The target is a DUF5405 domain-containing protein from Bacillales, possibly just one domain of it: MNNTILKSNKNTYFVKYPINAHCEAEEILGYPITQLNDKNAGMFTFRTLMYVGLKYAGKVVPMEQAGDIMQEVIADKGMEYFTNEISKAISKSLTQQNNNTYKHNNGKKR

The starting binder is a 112-residue nanobody (VHH): EVQLVESGGGLVQAGGSLRLSCVASGITLEYRYVAWYRQPPGNERDWVATIFLQLTNYADSVKGRFTVSRDNAKNTLYLQMNSLEPEDTATYYCWDGVEDIWGQGTLVTVSS

Predicted structure:
Amino acid sequence: MNNTILKSNKNTYFVKYPINAHCEAEEILGYPITQLNDKNAGMFTFRTLMYVGLKYAGKVVPMEQAGDIMQEVIADKGMEYFTNEISKAISKSLTQQNNNTYKHNNGKKR
Amino acid sequence: EVQLVESGGGLVQAGGSLRLSCVASGITLEYRYVAWYRQPPGNERDWVATIFLQLTNYADSVKGRFTVSRDNAKNTLYLQMNSLEPEDTATYYCWDGVEDIWGQGTLVTVSS
């Protein structure tokens, strides 16, 4: 499984959202990632997603440092880039958990 | 046989409204990072709106006029376009950002 890449001018960061990242994010946020919407998609939510994404890609940092990395990426590449890449990474995790791209079949294989 | 099929384009008077649809087959849109793009005649393809779960984002040029939505039961992505302007004339495409899949497009022409 490939990590998703987030770039700044100076650095490349990797994020990954396996089931444990979803569980940890839900514990911190108080709601599942699948309920992400315009009302709850604030800076706390995205910092939490950055924190767990970094952690499960192998970079464990304090929450405040995850915020600093988030700020670095946003300053260099913009808020839309940041939110788009995080959203795509989460989307890939959710669709890979279904074991294929067809919903109407919806079979899981072990 | 993954397909995205847009529909609902046509000729509309400035100030009017139009609703575009994108029906997906071979993939399920519910958890997909999906978007609308448009290509004005003779120009590059421009981003319009994105939806992921219940999170939506819009290009500055369409904020307040366009609304993206999804009906999971119908596996369909929508773009509600209000207060249309001649500058909105373009071929509109839906796009799946996970697998980089494009529809064939639907033409919207806004007359003044």

Numbering is sequential along each chain rather than by an antibody scheme. The site on the target has two parts: a loop region around Thr34 to Asp38, and a helical face running from Glu80 to Thr95. The binder's CDR2 meets the loop through residues 53 to 56 and rests Phe52 on the helix. CDR1 brings Tyr31, Arg32 and Tyr33 to the helix, with Tyr31 also reaching the loop, and CDR3 adds Val98.

Structures and outcomes alike are computed, and none comes from an assay. Each candidate is made from the best design so far, the incumbent, and compared with it.

## Candidate 1: Q54G

With Q54G, the binder is expected to bind more tightly. Gln54 in CDR2 lies against target Asn37 and shares a backbone-to-backbone hydrogen bond with target Leu36. Glycine gives up the Asn37 contact, keeps the bond and adds a second to the backbone of target Asp38. Its conformational freedom probably lets the two main chains pair more closely. This candidate becomes the incumbent.

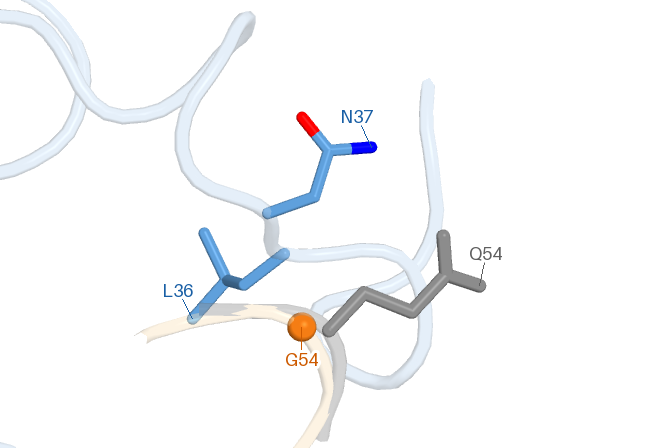
Q54G beside target Leu36 and Asn37, with the old side chain in gray, the new residue in orange and the target in blue. Throughout, dashed lines are the polar contacts of just the one model drawn; the text counts only contacts that most of the models share.

## Candidate 2: G54H

The bottom line on G54H is poorer predicted binding. Histidine touches target Gln35 and Asn37 and keeps the Leu36 bond, but the backbone bond to Asp38 disappears, as does a hydrogen bond from binder Thr56 to that same residue. The added packing apparently cannot repay those losses, and Gly54 stays.

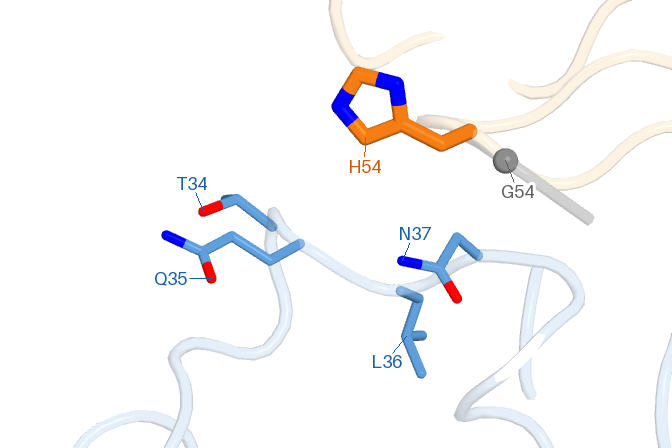
G54H beside target Thr34, Gln35, Leu36 and Asn37.

## Candidate 3: L53F and L55I

The binder is altered by L53F and L55I, and its predicted grip is greatly loosened. In the incumbent's CDR2, Leu53 nestles against target Thr34, Leu36 and Leu94, while Leu55 covers target Leu36 and Asn37. The candidate cannot be placed reliably on the target. A larger ring or a beta-branched side chain might spoil the fit, but their effects cannot be separated. Both leucines remain.

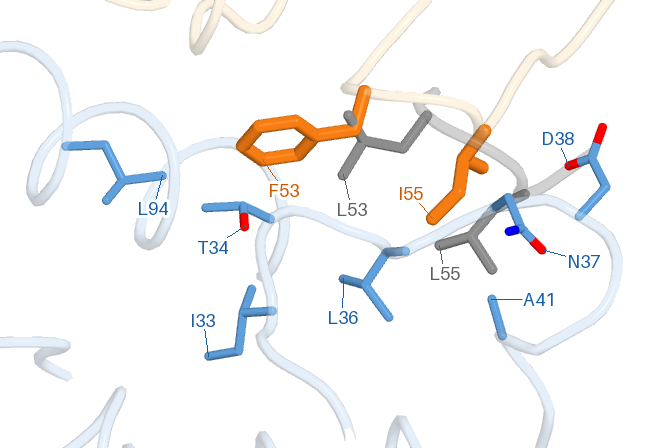
L53F and L55I among target residues including Thr34, Leu36, Asn37 and Leu94.

## Candidate 4: Y58N

With Y58N in place, predicted binding stays about level. Tyr58 in CDR2 only grazes target Glu80, and asparagine makes no lasting contact, which suggests a peripheral position. Binder Val98 picks up a contact with target Thr95, to no clear benefit. The mutation is not carried forward.

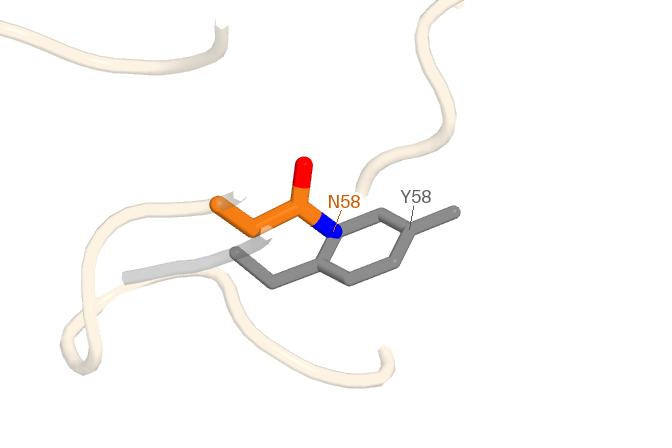
Y58N, with no target residue near enough to be drawn.

## Candidate 5: V34T and E99D

The modeled complex suggests that V34T and E99D together tighten binding. Neither position 34 in CDR1 nor position 99 in CDR3 touches the target consistently, before or after, and binder Val98 loses its contact with target Lys92. The contacts do not explain the gain, and neither mutation can be credited alone. Both enter the new incumbent.

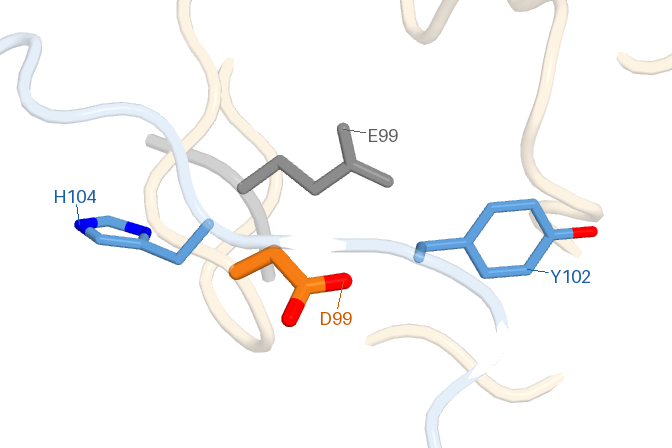
E99D with target Tyr102 and His104.

## Candidate 6: N57F

With N57F, the binder is expected to bind about as tightly as before. Asn57 in CDR2 brushes target Glu80, Thr83 and Asn84, whereas phenylalanine settles on Thr83 alone. Exchanging light polar contacts for a ring against the helix seems an even trade, and the incumbent keeps Asn57.

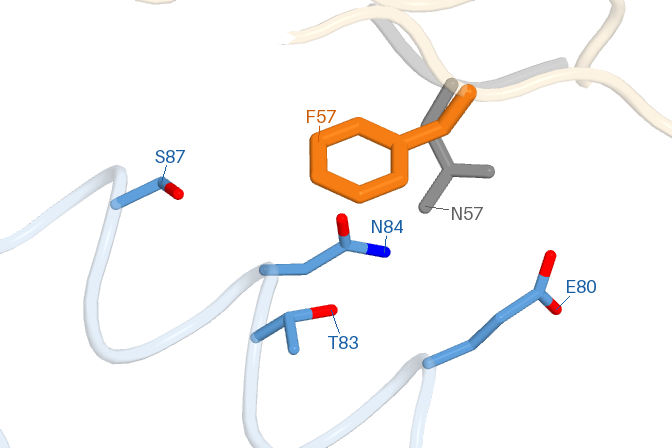
N57F beside target Glu80, Thr83, Asn84 and Ser87.

## Candidate 7: R32K

For R32K, the computed verdict is that binding is essentially unaffected. Either side chain at this CDR1 position leans on target Thr95, and binder Val98 regains its contact with target Lys92. One long, positively charged residue appears to stand in for the other. Arg32 is retained.

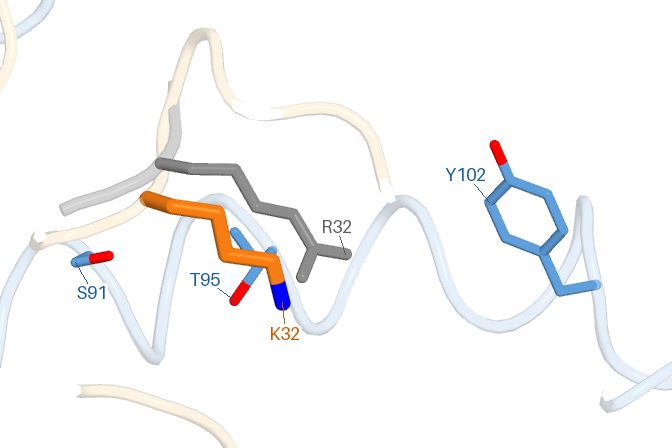
R32K with target Ser91, Thr95 and Tyr102.

## Candidate 8: G97Y

G97Y alters the binder's CDR3, and the predicted grip tightens. Gly97 scarcely reaches target Lys92, while tyrosine lies against both Lys88 and Lys92, one helical turn apart. Lysine has a long hydrocarbon stem beneath its charged tip, and an aromatic ring can interact well with either part, which plausibly accounts for the gain. Tyr97 joins the incumbent.

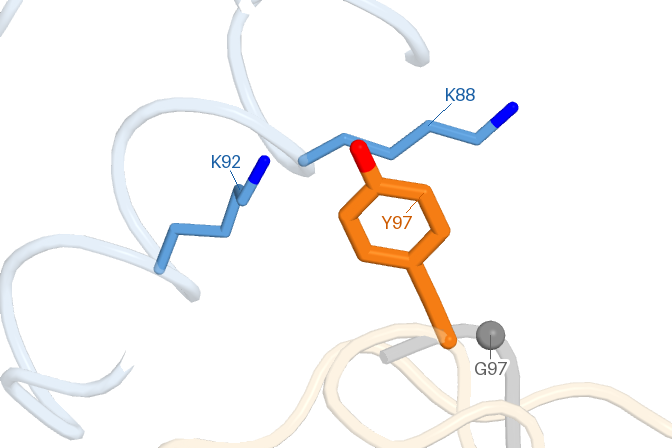
G97Y beside target Lys88 and Lys92.

## Candidate 9: Y97F

With Y97F in place, predicted binding falls steeply. Only the hydroxyl is removed from the ring that meets target Lys88 and Lys92, yet no dependable binding pose remains. A polar tip may suit these charged neighbors, but no hydrogen bond from it is seen and the earlier glycine docks without one, so the size of the drop is unexplained. Tyr97 stays.

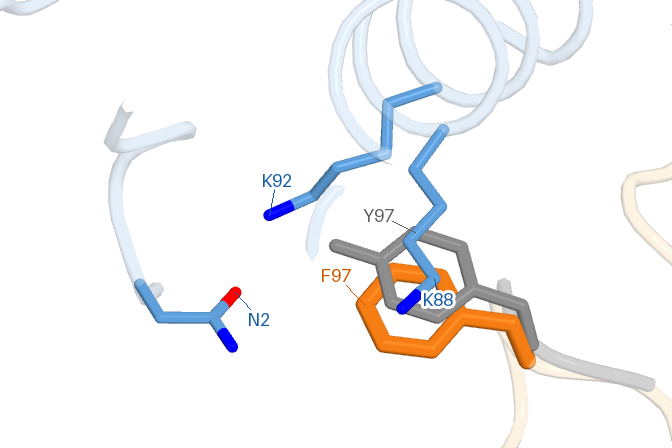
Y97F overlaid on the incumbent's pose, with target Asn2, Lys88 and Lys92.

## Candidate 10: Y33L and D99T

The modeled complex suggests that Y33L with D99T greatly loosens binding. Tyr33 in CDR1 lies along target Asn84, Ser87 and Lys88, hydrogen-bonds to Asn84 and has a backbone hydrogen bond to Ser91. Binder Asp99 has no regular partner on the target. With both replaced, the binder's placement is uncertain. Losing the tyrosine's contacts is a plausible cause, but D99T may contribute, and neither is kept.

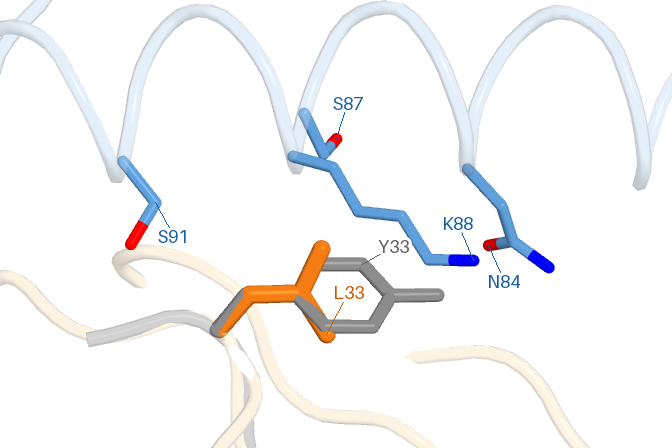
Y33L overlaid on the incumbent's pose, with target Asn84, Ser87, Lys88 and Ser91.

## Candidate 11: L53P and Y97L

With L53P and Y97L, the binder is expected to bind far less tightly. Leu53 bridges the target's loop and helix, and Tyr97 covers the target's lysine pair. Without them, no convincing pose emerges. Proline could distort the CDR2 backbone and leucine removes the CDR3 ring, but this candidate cannot apportion the damage. The incumbent stands.

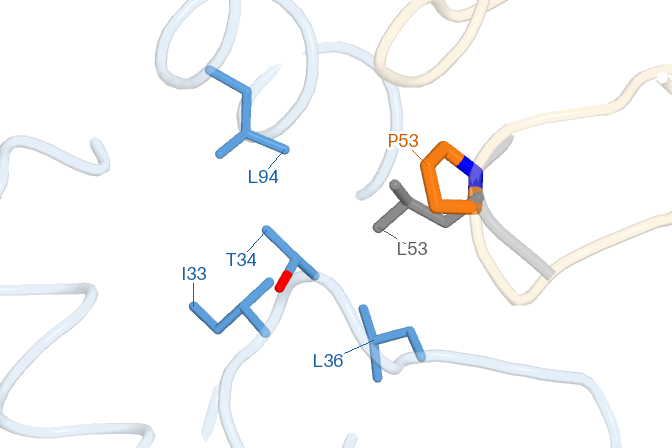
L53P overlaid on the incumbent's pose, with target Ile33, Thr34, Leu36 and Leu94.

## Candidate 12: Y97L

The bottom line on Y97L alone is much poorer predicted binding. Leucine still touches target Lys88 and Lys92, but the binder shifts and its Val98 leaves target Ser91. Taken with the phenylalanine result, this suggests that a purely hydrophobic side chain suits the lysines poorly, even when it reaches them. Tyr97 is retained.

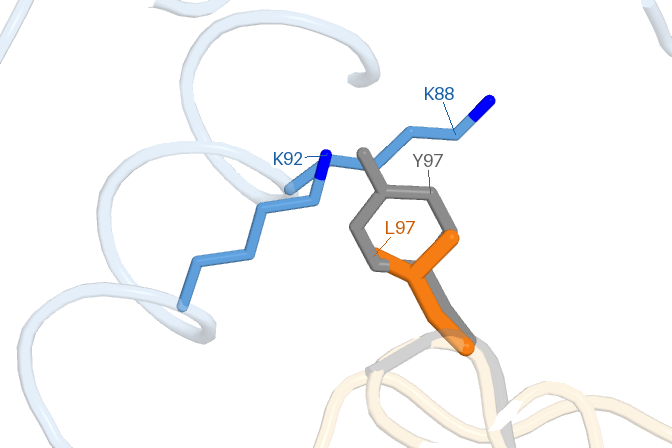
Y97L beside target Lys88 and Lys92, with the incumbent overlaid on the new pose.

## Candidate 13: Y33D

The binder is altered by Y33D, and its modeled grip becomes far looser. Aspartate forms a hydrogen bond to target Ser87 but forfeits the tyrosine's packing along the helix and its bonds to Asn84 and Ser91. The pose moves, and binder Tyr97 loses target Lys92. A short, charged side chain seems unable to replace the broad ring, so Tyr33 stays.

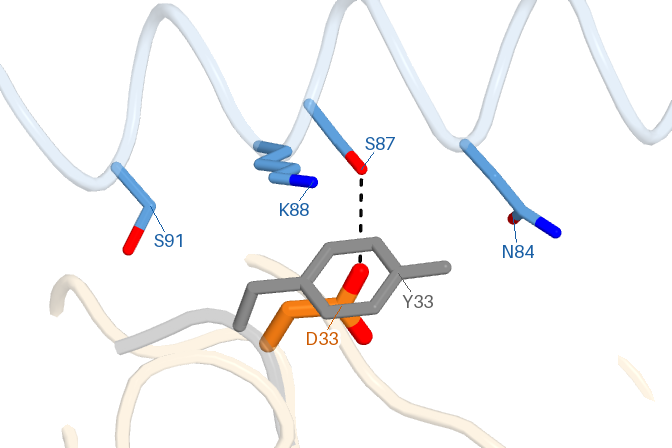
Y33D beside target Asn84, Ser87, Lys88 and Ser91.

## Candidate 14: L55Y

With L55Y in place, computed binding falls sharply. Leu55 in CDR2 sits against target Leu36 and Asn37, whereas the tyrosine version has no trustworthy pose from which to read contacts. The longer, rigid side chain may be too bulky beside the loop. The mutation is dropped.

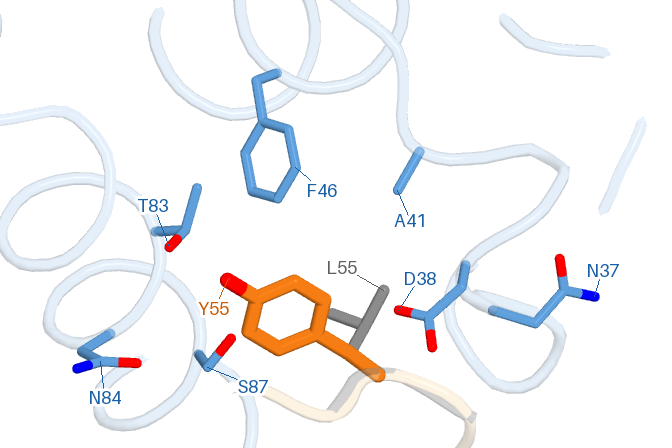
L55Y overlaid on the incumbent's pose, with target residues including Asn37, Asp38, Phe46 and Thr83.

## Candidate 15: D99I

Modeling suggests that D99I greatly loosens binding relative to the incumbent. Asp99 in CDR3 has no persistent target contact, yet isoleucine leaves the docking uncertain, so direct contacts offer no explanation. An acidic residue here, like the original glutamate, may support the shape of CDR3 or complement the target's lysines from a distance. Asp99 stays.

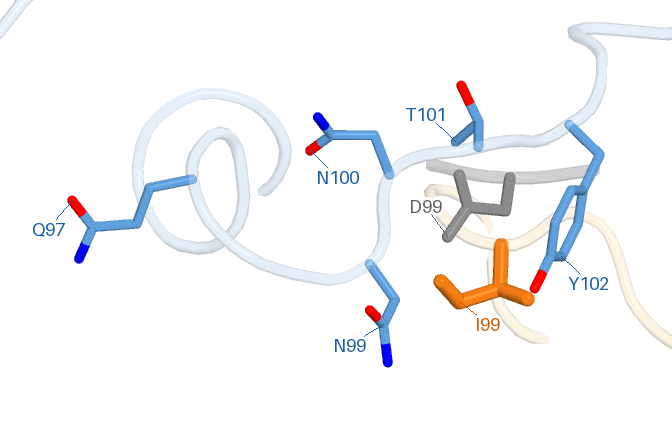
D99I with target Gln97, Asn99, Asn100, Thr101 and Tyr102.

## Candidate 16: V98E

With V98E, the binder is expected to bind less tightly. Valine in CDR3 rests on target Ser91, while glutamate instead hydrogen-bonds to target Thr95. Binder Tyr31 also loses target Thr34, and binder Tyr97 loses target Lys92. The new bond appears to be worth less than the packing it displaces, and Val98 is kept.

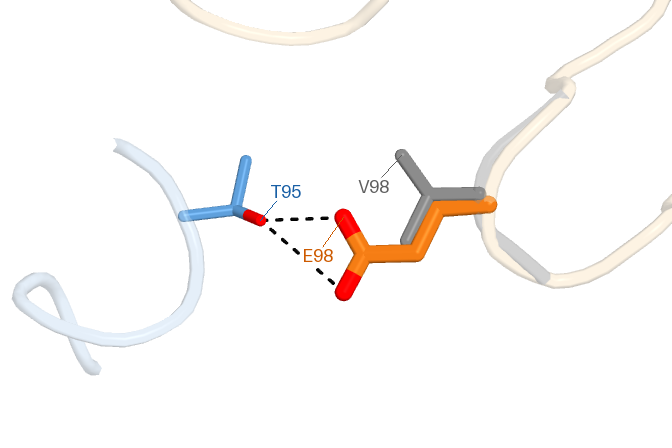
V98E beside target Thr95, with the incumbent overlaid on the new pose.

## Candidate 17: Y33N

For Y33N, the computed verdict is much poorer binding. Asparagine preserves the backbone hydrogen bond to target Ser91 but loses the bond to Asn84 and the packing on Asn84, Ser87 and Lys88. As with aspartate, polarity without the ring's reach and surface seems insufficient. The incumbent is unchanged.

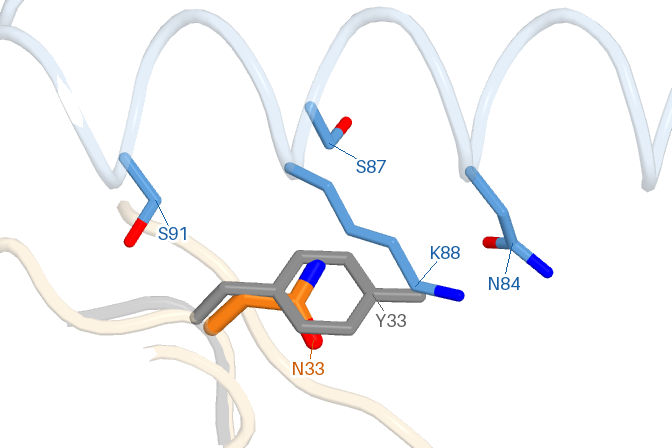
Y33N beside target Asn84, Ser87, Lys88 and Ser91.

## Candidate 18: G54E

G54E alters the binder's CDR2, and the predicted grip loosens. Glutamate touches target Asn37 and holds the backbone bond to Leu36 but loses the one to Asp38. Glutamine and histidine show the same pattern, so the likely problem is having a side chain here, more than its charge. Gly54 remains.

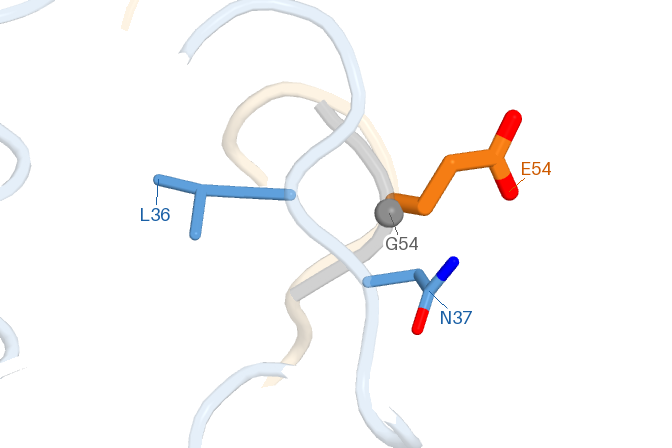
G54E beside target Leu36 and Asn37.

## Candidate 19: L53Y and Y97E

With L53Y and Y97E in place, predicted binding falls far below the incumbent's. Tyrosine adds bulk where Leu53 meets target Thr34, Leu36 and Leu94, and glutamate replaces the ring on target Lys88 and Lys92. Although an acid could in principle pair with those lysines, no reliable pose results. Either mutation or both may be responsible, and neither is kept.

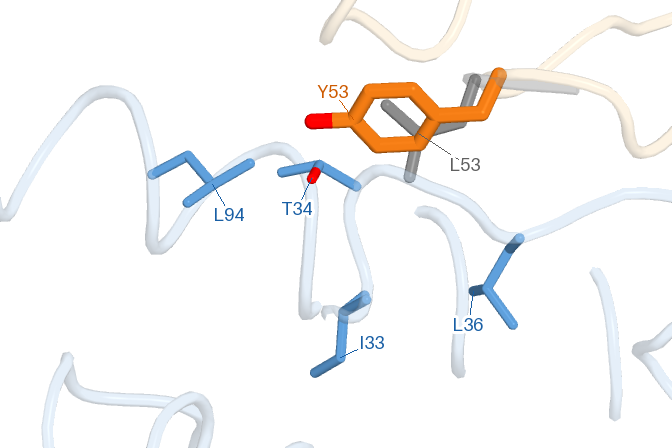
L53Y with target Ile33, Thr34, Leu36 and Leu94.

## The final design

The best design is candidate 8, which carries V34T, Q54G, G97Y and E99D: EVQLVESGGGLVQAGGSLRLSCVASGITLEYRYTAWYRQPPGNERDWVATIFLGLTNYADSVKGRFTVSRDNAKNTLYLQMNSLEPEDTATYYCWDYVDDIWGQGTLVTVSS

It is predicted to bind far better than the starting nanobody, and its interface is modeled with confidence.

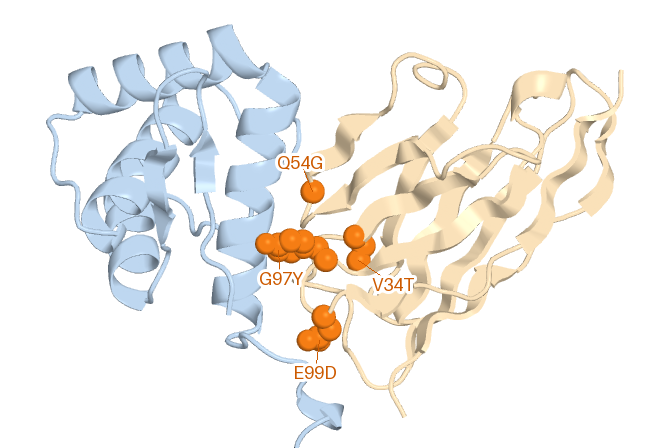
The final complex, with the target in pale blue, the binder in pale orange and the side chains that differ from the start as orange spheres.

## What this target wants

At the target's loop, the predictions favor close backbone pairing. Binder Gly54 bonds to target Leu36 and Asp38, supported by binder Thr56 and flanked by leucines at 53 and 55. Side chains at 54 and a bulky tyrosine at 55 are disfavored. Leu53 looks worth keeping, though it is only ever replaced alongside another mutation.

Along the helix, the predictions favor two binder tyrosines: Tyr33 against target Asn84, Ser87 and Lys88, and Tyr97 against target Lys88 and Lys92. Short polar residues at 33, and phenylalanine or leucine at 97, carry large predicted penalties. Valine is preferred to glutamate at binder position 98, and aspartate strongly to isoleucine at 99, despite that position's lack of a regular contact.

Binder Tyr31 and Phe52 also line the interface, but like Thr56 they are never varied. Positions 32, 57 and 58 each tolerate the one substitution tried and look like the safest places to explore.